Designing a minibinder against the XisI protein

The target is the XisI protein from the Terrabacteria group: MDRLAKYRQIVRTFLMEYSKTKPINDDIEIQVLFDTEHDHYQIVDLGWDGHNRIYSCPIHLDIRDGKVWIQRNQTDELIAQELVLMGVAREDIVLGLQPPYARQFTSYGVA

The starting minibinder is: MLSEEEFKKEAKKIINEMEEVVKKREKPNEEVDLNFEIIKRMKKKVESLPAKEFEPFIIILKKFLKKLKNQ

In silico complex, binder last:
């Protein structure tokens, strides 16, 4: 399996497993959205909490230029660390949720 | 324009403020852990920058501090 195919499989697996471990709430749906043509992968929570409309994207991952980009993480998950454990090289993880000038001060890729 | 002494004094002041902002978080998460790592590496870089990079680095530090305060 080439590296890109491996990274796509890791990203899909991570998001599917995340979606299975969410607490039960009949009024909130968890959608796993895979755009495999453009390599956009996200979780969307939508529904109702009482009278409050719920619509949010807690996780957004991209694959871009052969690297896994963490664009958003509003969860308790340590996504960068988990991706390393699942087999993504540290230099192939880009912290999109950090501004470009700050990425040089991490152990992850800079793009 | 900045002397080495002026640079280190200003950079360390900004970095100390970054540390205080991040320490006020109640629960660590991935972004908080990453912010501490970034601050630690910025602190190390203060000691090794050539003079041409002093002013650009101060700009980077100020941008990151502003980002931390807006979280």

All structures and binding outcomes here are computed rather than measured.

1. The binder's Phe64, in helix 3, rests against the target's Tyr101 and Ala102. Is predicted binding diminished in the F64Y variant, relative to the starting design? Prediction: No, it is enhanced, and this variant becomes the baseline, the design on which further edits are made and judged. Tyr64 keeps those neighbours, reaches the target's Pro99, and forms a hydrogen bond to its Gln98 and a backbone hydrogen bond to its Tyr101. The binder's Glu31 also engages target Leu97 and Gln98. The hydroxyl probably adds a polar anchor while preserving the ring's fit.

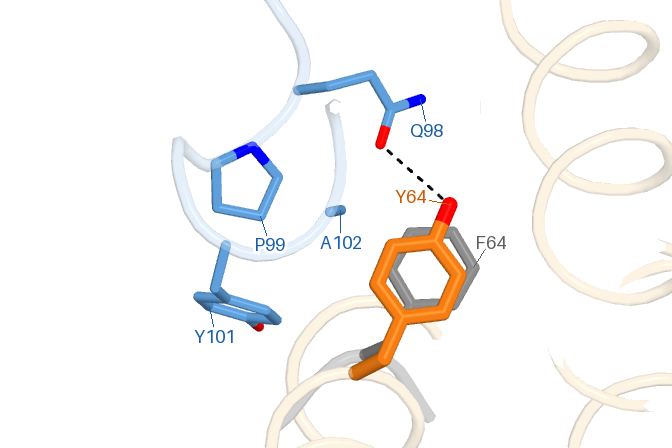
F64Y is shown with the old side chain in gray, the new one in orange, and target Gln98, Pro99, Tyr101 and Ala102 in blue. The close-ups each come from a single predicted structure, whose polar contacts are dashed; some don't hold up in repeat predictions, and the text doesn't count them.

2. The binder's Arg41, in helix 2, lies along target Phe105, Thr106 and Ser107 and hydrogen-bonds to the Thr106 backbone. Is R41L a gain or a loss for modelled binding? Prediction: Seemingly a large loss, so the baseline stays. Leu41 touches only Phe105, the binder's Glu31 loses its new contacts, and its Leu34 parts from target Tyr108. A likely cause is that leucine's side chain cannot donate a hydrogen bond.

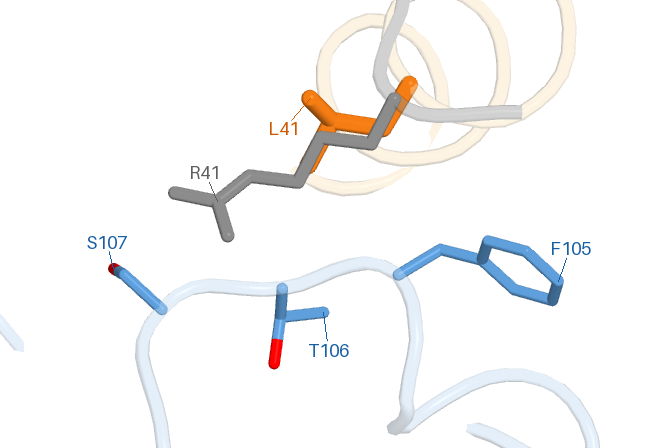
R41L is shown beside target Phe105, Thr106 and Ser107.

3. The binder's Glu30, in helix 2, touches target Leu78 and Ile79 and hydrogen-bonds to target Asn73 and the backbone of Ile79 and Ala80. Is the target expected to be bound less tightly after E30V? Prediction: Yes, less tightly, and Glu30 stays. Val30 meets target Asp76 and Leu78 but forms none of those bonds, and some packing elsewhere lapses. Ile79 and Ala80 begin a target helix, whose free backbone NH groups probably suit a carboxylate.

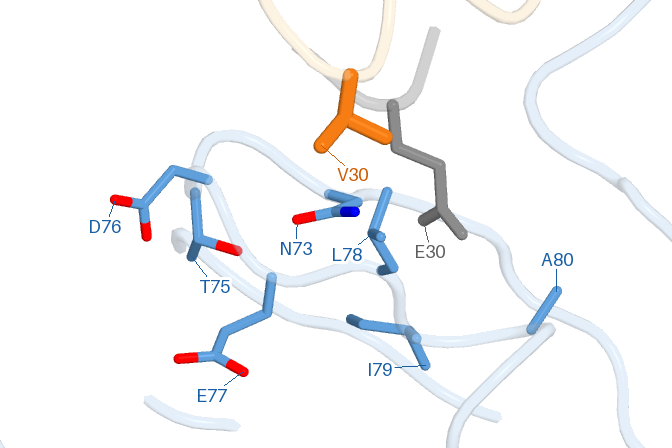
E30V is shown with target Asn73, Asp76, Leu78, Ile79 and Ala80.

4. In binder helix 2, Ile38 nestles among target Gln98, Phe105 and Thr106, while Arg41 bonds to the target's Thr106 backbone. Does computed binding rise after I38L and R41V together? Prediction: No, it falls sharply, and neither edit is kept. The binder cannot be placed reliably on the target, so there are no new contacts to interpret. Losing arginine's hydrogen bond may contribute, but the effects of the edits cannot be separated.

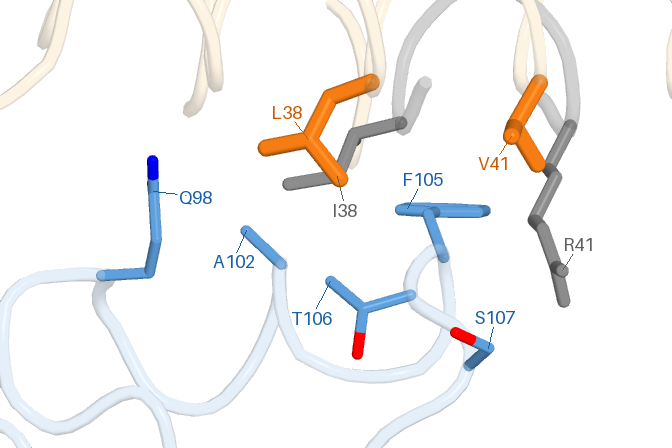
I38L and R41V are shown with target Gln98, Ala102, Phe105, Thr106 and Ser107.

5. The binder's Tyr64 bonds to target Gln98 and sits against target Pro99, Tyr101 and Ala102. Which is predicted to bind more tightly, the Y64L variant or the baseline? Prediction: The baseline, by a wide margin, so Tyr64 stays. No dependable bound arrangement emerges with leucine. It lacks both the hydroxyl and the flat ring, which suggests that a hydrophobic side chain alone is not enough here.

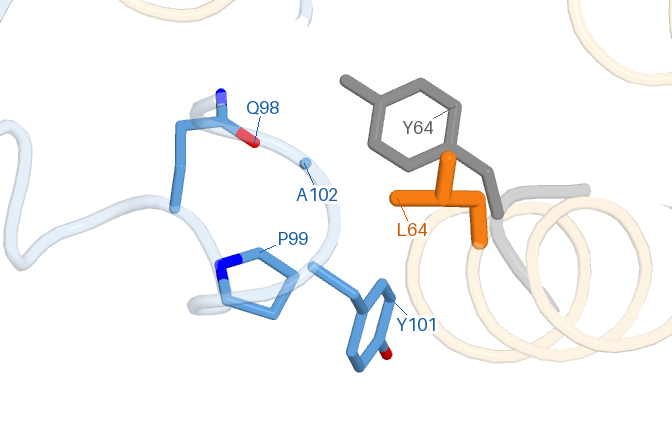
Y64L is shown with target Gln98, Pro99, Tyr101 and Ala102.

6. The binder's Glu31, in helix 2, touches target Leu97 and hydrogen-bonds to target Gln98. Is modelled binding diminished in the E31D variant? Prediction: Yes, diminished, and the baseline stands. Asp31 keeps the bond but loses Leu97, and the binder's Glu37 loses its bond to the target's Ser107 backbone. Aspartate, a methylene shorter, seems unable to span both Leu97 and Gln98.

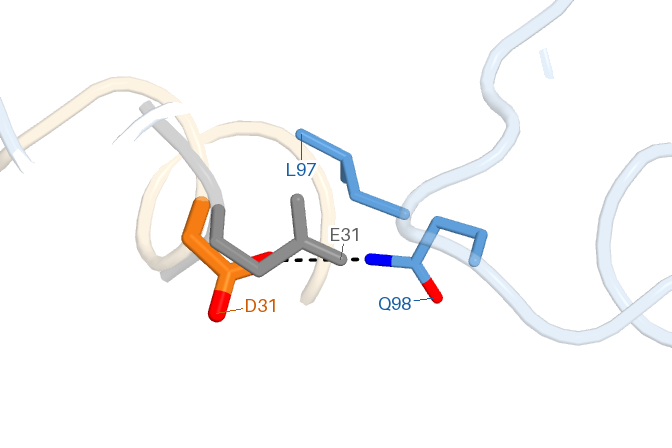
E31D is shown beside target Leu97 and Gln98.

7. The binder's Asn35, in helix 2, hydrogen-bonds to target Gln98. Would you expect N35F to be a gain or a loss for binding? Prediction: Seemingly a heavy loss, and the edit is dropped. Phe35 leans on Gln98 without bonding, the binder's Glu31 loses its own bond to that residue, and its Leu34 leaves target Tyr108. The bulky ring may disrupt the polar network around Gln98.

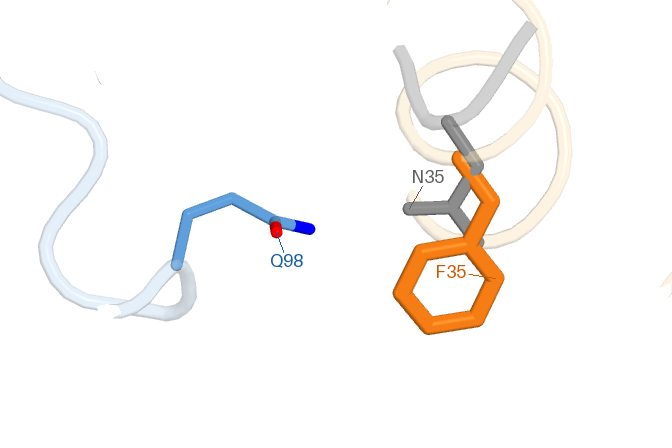
N35F is shown beside target Gln98.

8. The binder's Glu31 still spans target Leu97 and Gln98. Will the modelled target be bound less tightly after E31H? Prediction: Yes, far less tightly, so the baseline holds. His31 gives up those partners for a hydrogen bond to the target's Asn73 backbone, and the binder's Tyr64 slips from target Pro99. The stiffer ring apparently cannot follow glutamate's path, and its new bond seems a poor exchange.

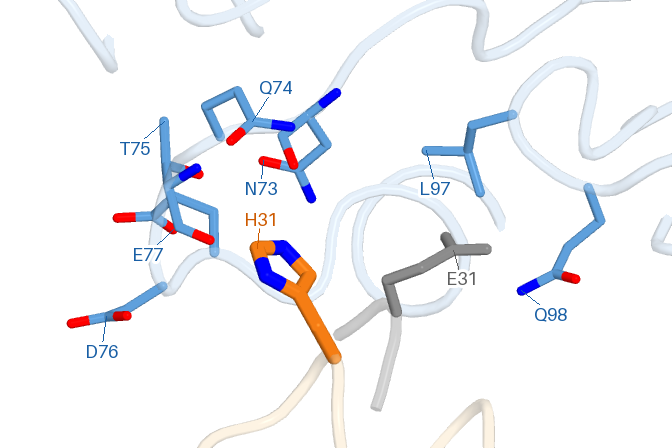
E31H is shown with target Asn73 through Glu77, Leu97 and Gln98.

9. The binder's Lys67, in helix 3, lies against target Pro99. Does predicted binding rise after K67F? Prediction: Yes, it rises, and K67F joins the baseline. Phe67 meets the same proline, and the binder's Ile38 now reaches target Ala102, although its Glu31 loses the bond to target Gln98. An aromatic face probably covers the proline ring better than a flexible, charged lysine does.

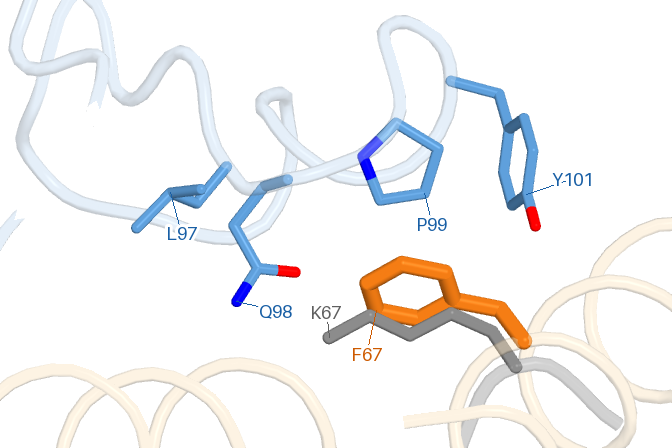
K67F is shown with target Leu97, Gln98, Pro99 and Tyr101.

10. The binder's Arg41 runs along target Phe105 to Ser107, and its Phe67 covers target Pro99. Which is expected to bind more tightly, the variant with R41P and F67Y or the baseline? Prediction: The baseline, by far, and both edits are dropped. Pro41 retains only Phe105, while Tyr67 keeps Pro99 and bonds to the target's Leu97 backbone. The binder's Asn29 picks up target Gln74, but its Glu30 loses part of its hold around target Leu78 and Ile79. Proline may distort helix 2 as well as removing arginine's bond, though neither edit is isolated.

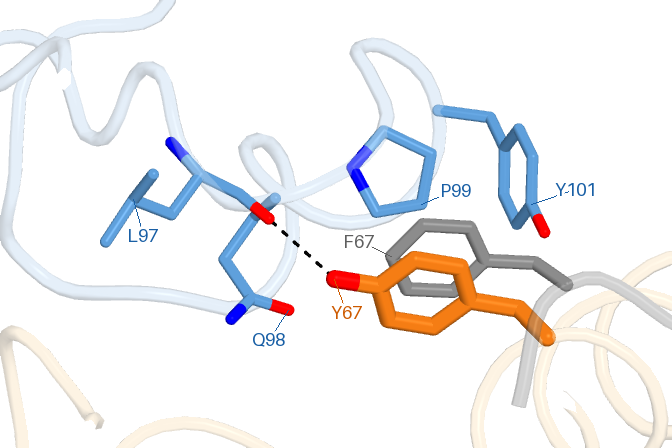
F67Y is shown with target Leu97, Gln98, Pro99 and Tyr101.

11. The binder's Leu34, in helix 2, contacts target Leu95 and Tyr108. Is computed binding diminished in the L34I variant? Prediction: No, it is enhanced, and L34I is carried forward. Ile34 keeps Leu95 and trades Tyr108 for target Gln98. In the binder, Glu30 gains a bond to the target's Gln81 backbone, Glu31 regains its bond to target Gln98, and Ile60 meets target Tyr101. Branching closer to the backbone may let the helix seat more snugly.

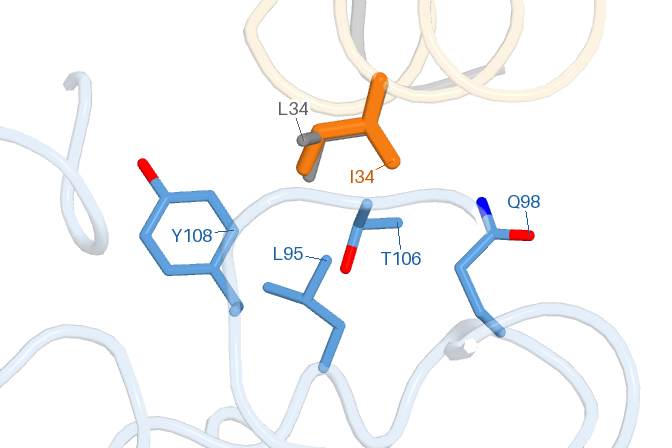
L34I is shown with target Leu95, Gln98, Thr106 and Tyr108.

12. In binder helix 2, Arg41 bonds to the target's Thr106 backbone, and both it and Lys45 touch target Phe105. Are R41N and K45F together a gain or a loss for predicted binding? Prediction: Seemingly neither; it is a wash, and the baseline stays. Both new residues touch Phe105, and Asn41 hydrogen-bonds to its backbone. That bond may stand in for arginine's, although the edits could also offset each other.

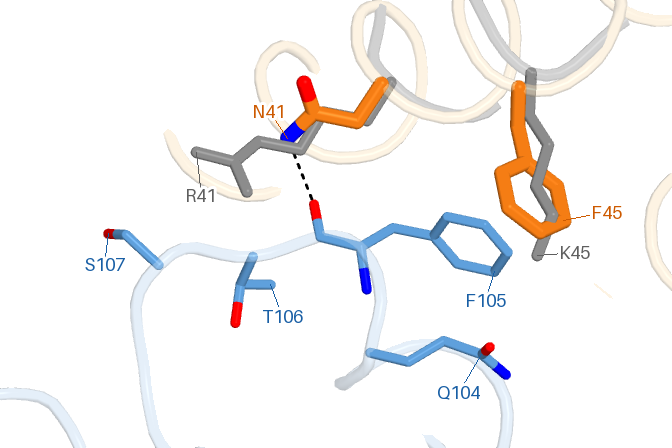
R41N and K45F are shown with target Gln104, Phe105, Thr106 and Ser107.

13. The binder's Lys63, in helix 3, touches target Tyr101 and bonds to it through its own backbone. Is the target expected to be bound less tightly after K63N? Prediction: No, about equally tightly, and Lys63 stays. Asn63 preserves these interactions, though the binder's Arg41 loses touch with target Ser107. A bond made by the backbone probably depends little on the side chain.

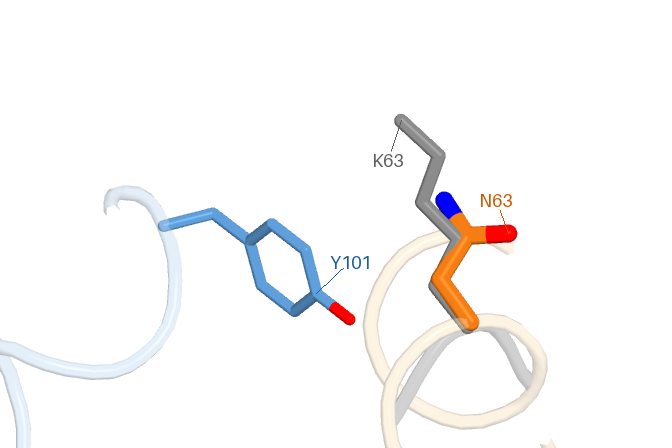
K63N is shown beside target Tyr101.

14. The binder's Glu31 and Asn35 both hydrogen-bond to target Gln98, and Glu31 also touches target Leu97. Does modelled binding rise after E31Q and N35S together? Prediction: Yes, it rises, and both edits enter the baseline. Gln31 keeps glutamate's contacts, Ser35 only grazes Gln98, and the binder's Glu30 loses some contact with target Ala80 and Gln81. The contacts do not explain the improvement, and neither edit can be credited alone.

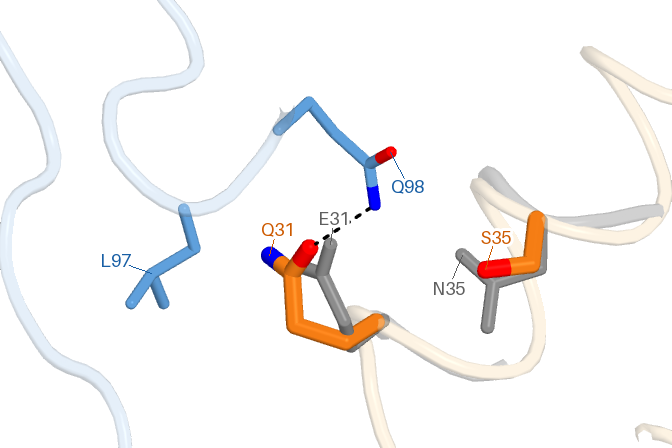
E31Q and N35S are shown with target Leu97 and Gln98.

15. The binder's Arg41 still lines target Phe105 to Ser107 and bonds to the Thr106 backbone. Which is predicted to bind more tightly, the R41N variant or the baseline? Prediction: Neither; they look equivalent, and Arg41 stays. Asn41 again touches Phe105 and bonds to its backbone. Given leucine's earlier result, a hydrogen bond to this target loop seems to matter more than length or positive charge.

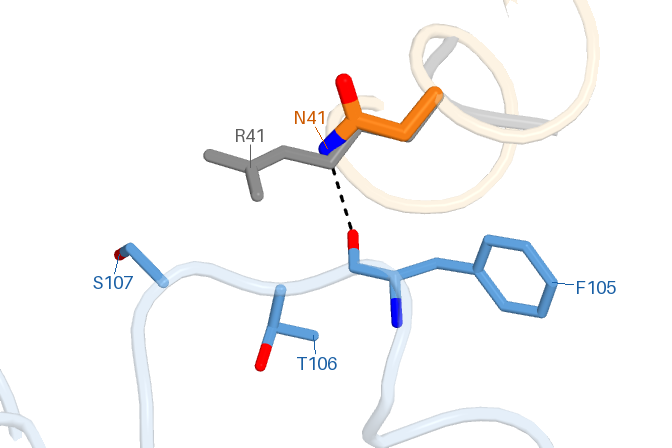
R41N is shown with target Phe105, Thr106 and Ser107.

16. The binder's Asn29, in a loop, has no lasting contact with the target, while its Lys45 touches target Phe105. Is computed binding diminished in the variant with N29P and K45F? Prediction: No, it is about the same, and the baseline is retained. Pro29 meets target Asp76 and Leu78, Phe45 stays on Phe105, and the binder's Pro28 reaches target Gln74. These added contacts may be too peripheral to help.

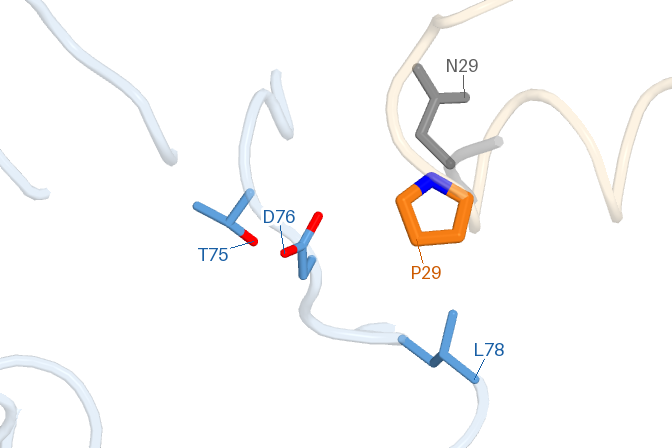
N29P is shown with target Thr75, Asp76 and Leu78.

The best design overall carries E31Q, L34I, N35S, F64Y and K67F. It is predicted to bind far better than the starting design, with a confidently modelled interface. Its sequence is: MLSEEEFKKEAKKIINEMEEVVKKREKPNEQVDISFEIIKRMKKKVESLPAKEFEPFIIILKKYLKFLKNQ

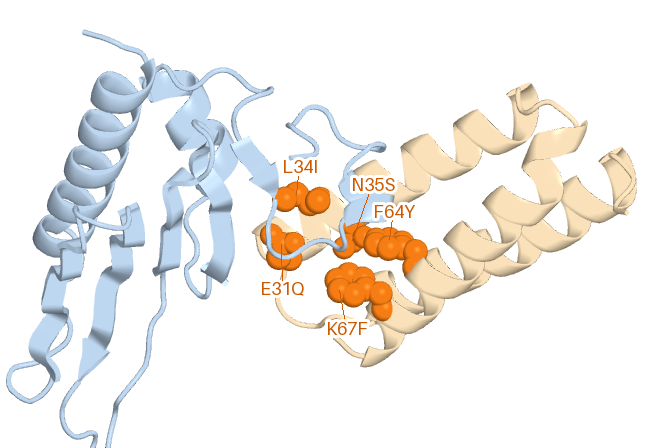
The whole final complex is shown with the target in pale blue, the binder in pale orange, and the side chains that differ from the start as orange spheres.

What does this target want from a binder? The predictions favor aromatic side chains on binder helix 3 facing target Pro99: tyrosine at 64, which also bonds to target Gln98, and phenylalanine at 67. On helix 2, they favor isoleucine at 34 against target Leu95 and Gln98. The binder's Ile38, Met42 and Phe57 gather around target Phe105, although none is tested alone.

Around this packing, the predictions favor well-placed polar groups on the binder: glutamate at 30 for the backbone of target Ile79 and Ala80, and a donor such as arginine or asparagine at 41 for the backbone of target Phe105 or Thr106. Binder position 31 suits a long, flexible polar side chain that spans target Leu97 and Gln98, with glutamine doing best when paired with serine at 35. Positions 29, 45 and 63 appear to tolerate the edits tried.

The predictions argue against nonpolar replacements at binder positions 30 and 41, aspartate or histidine at 31, a bulky ring at 35, and loss of the aromatic ring at 64.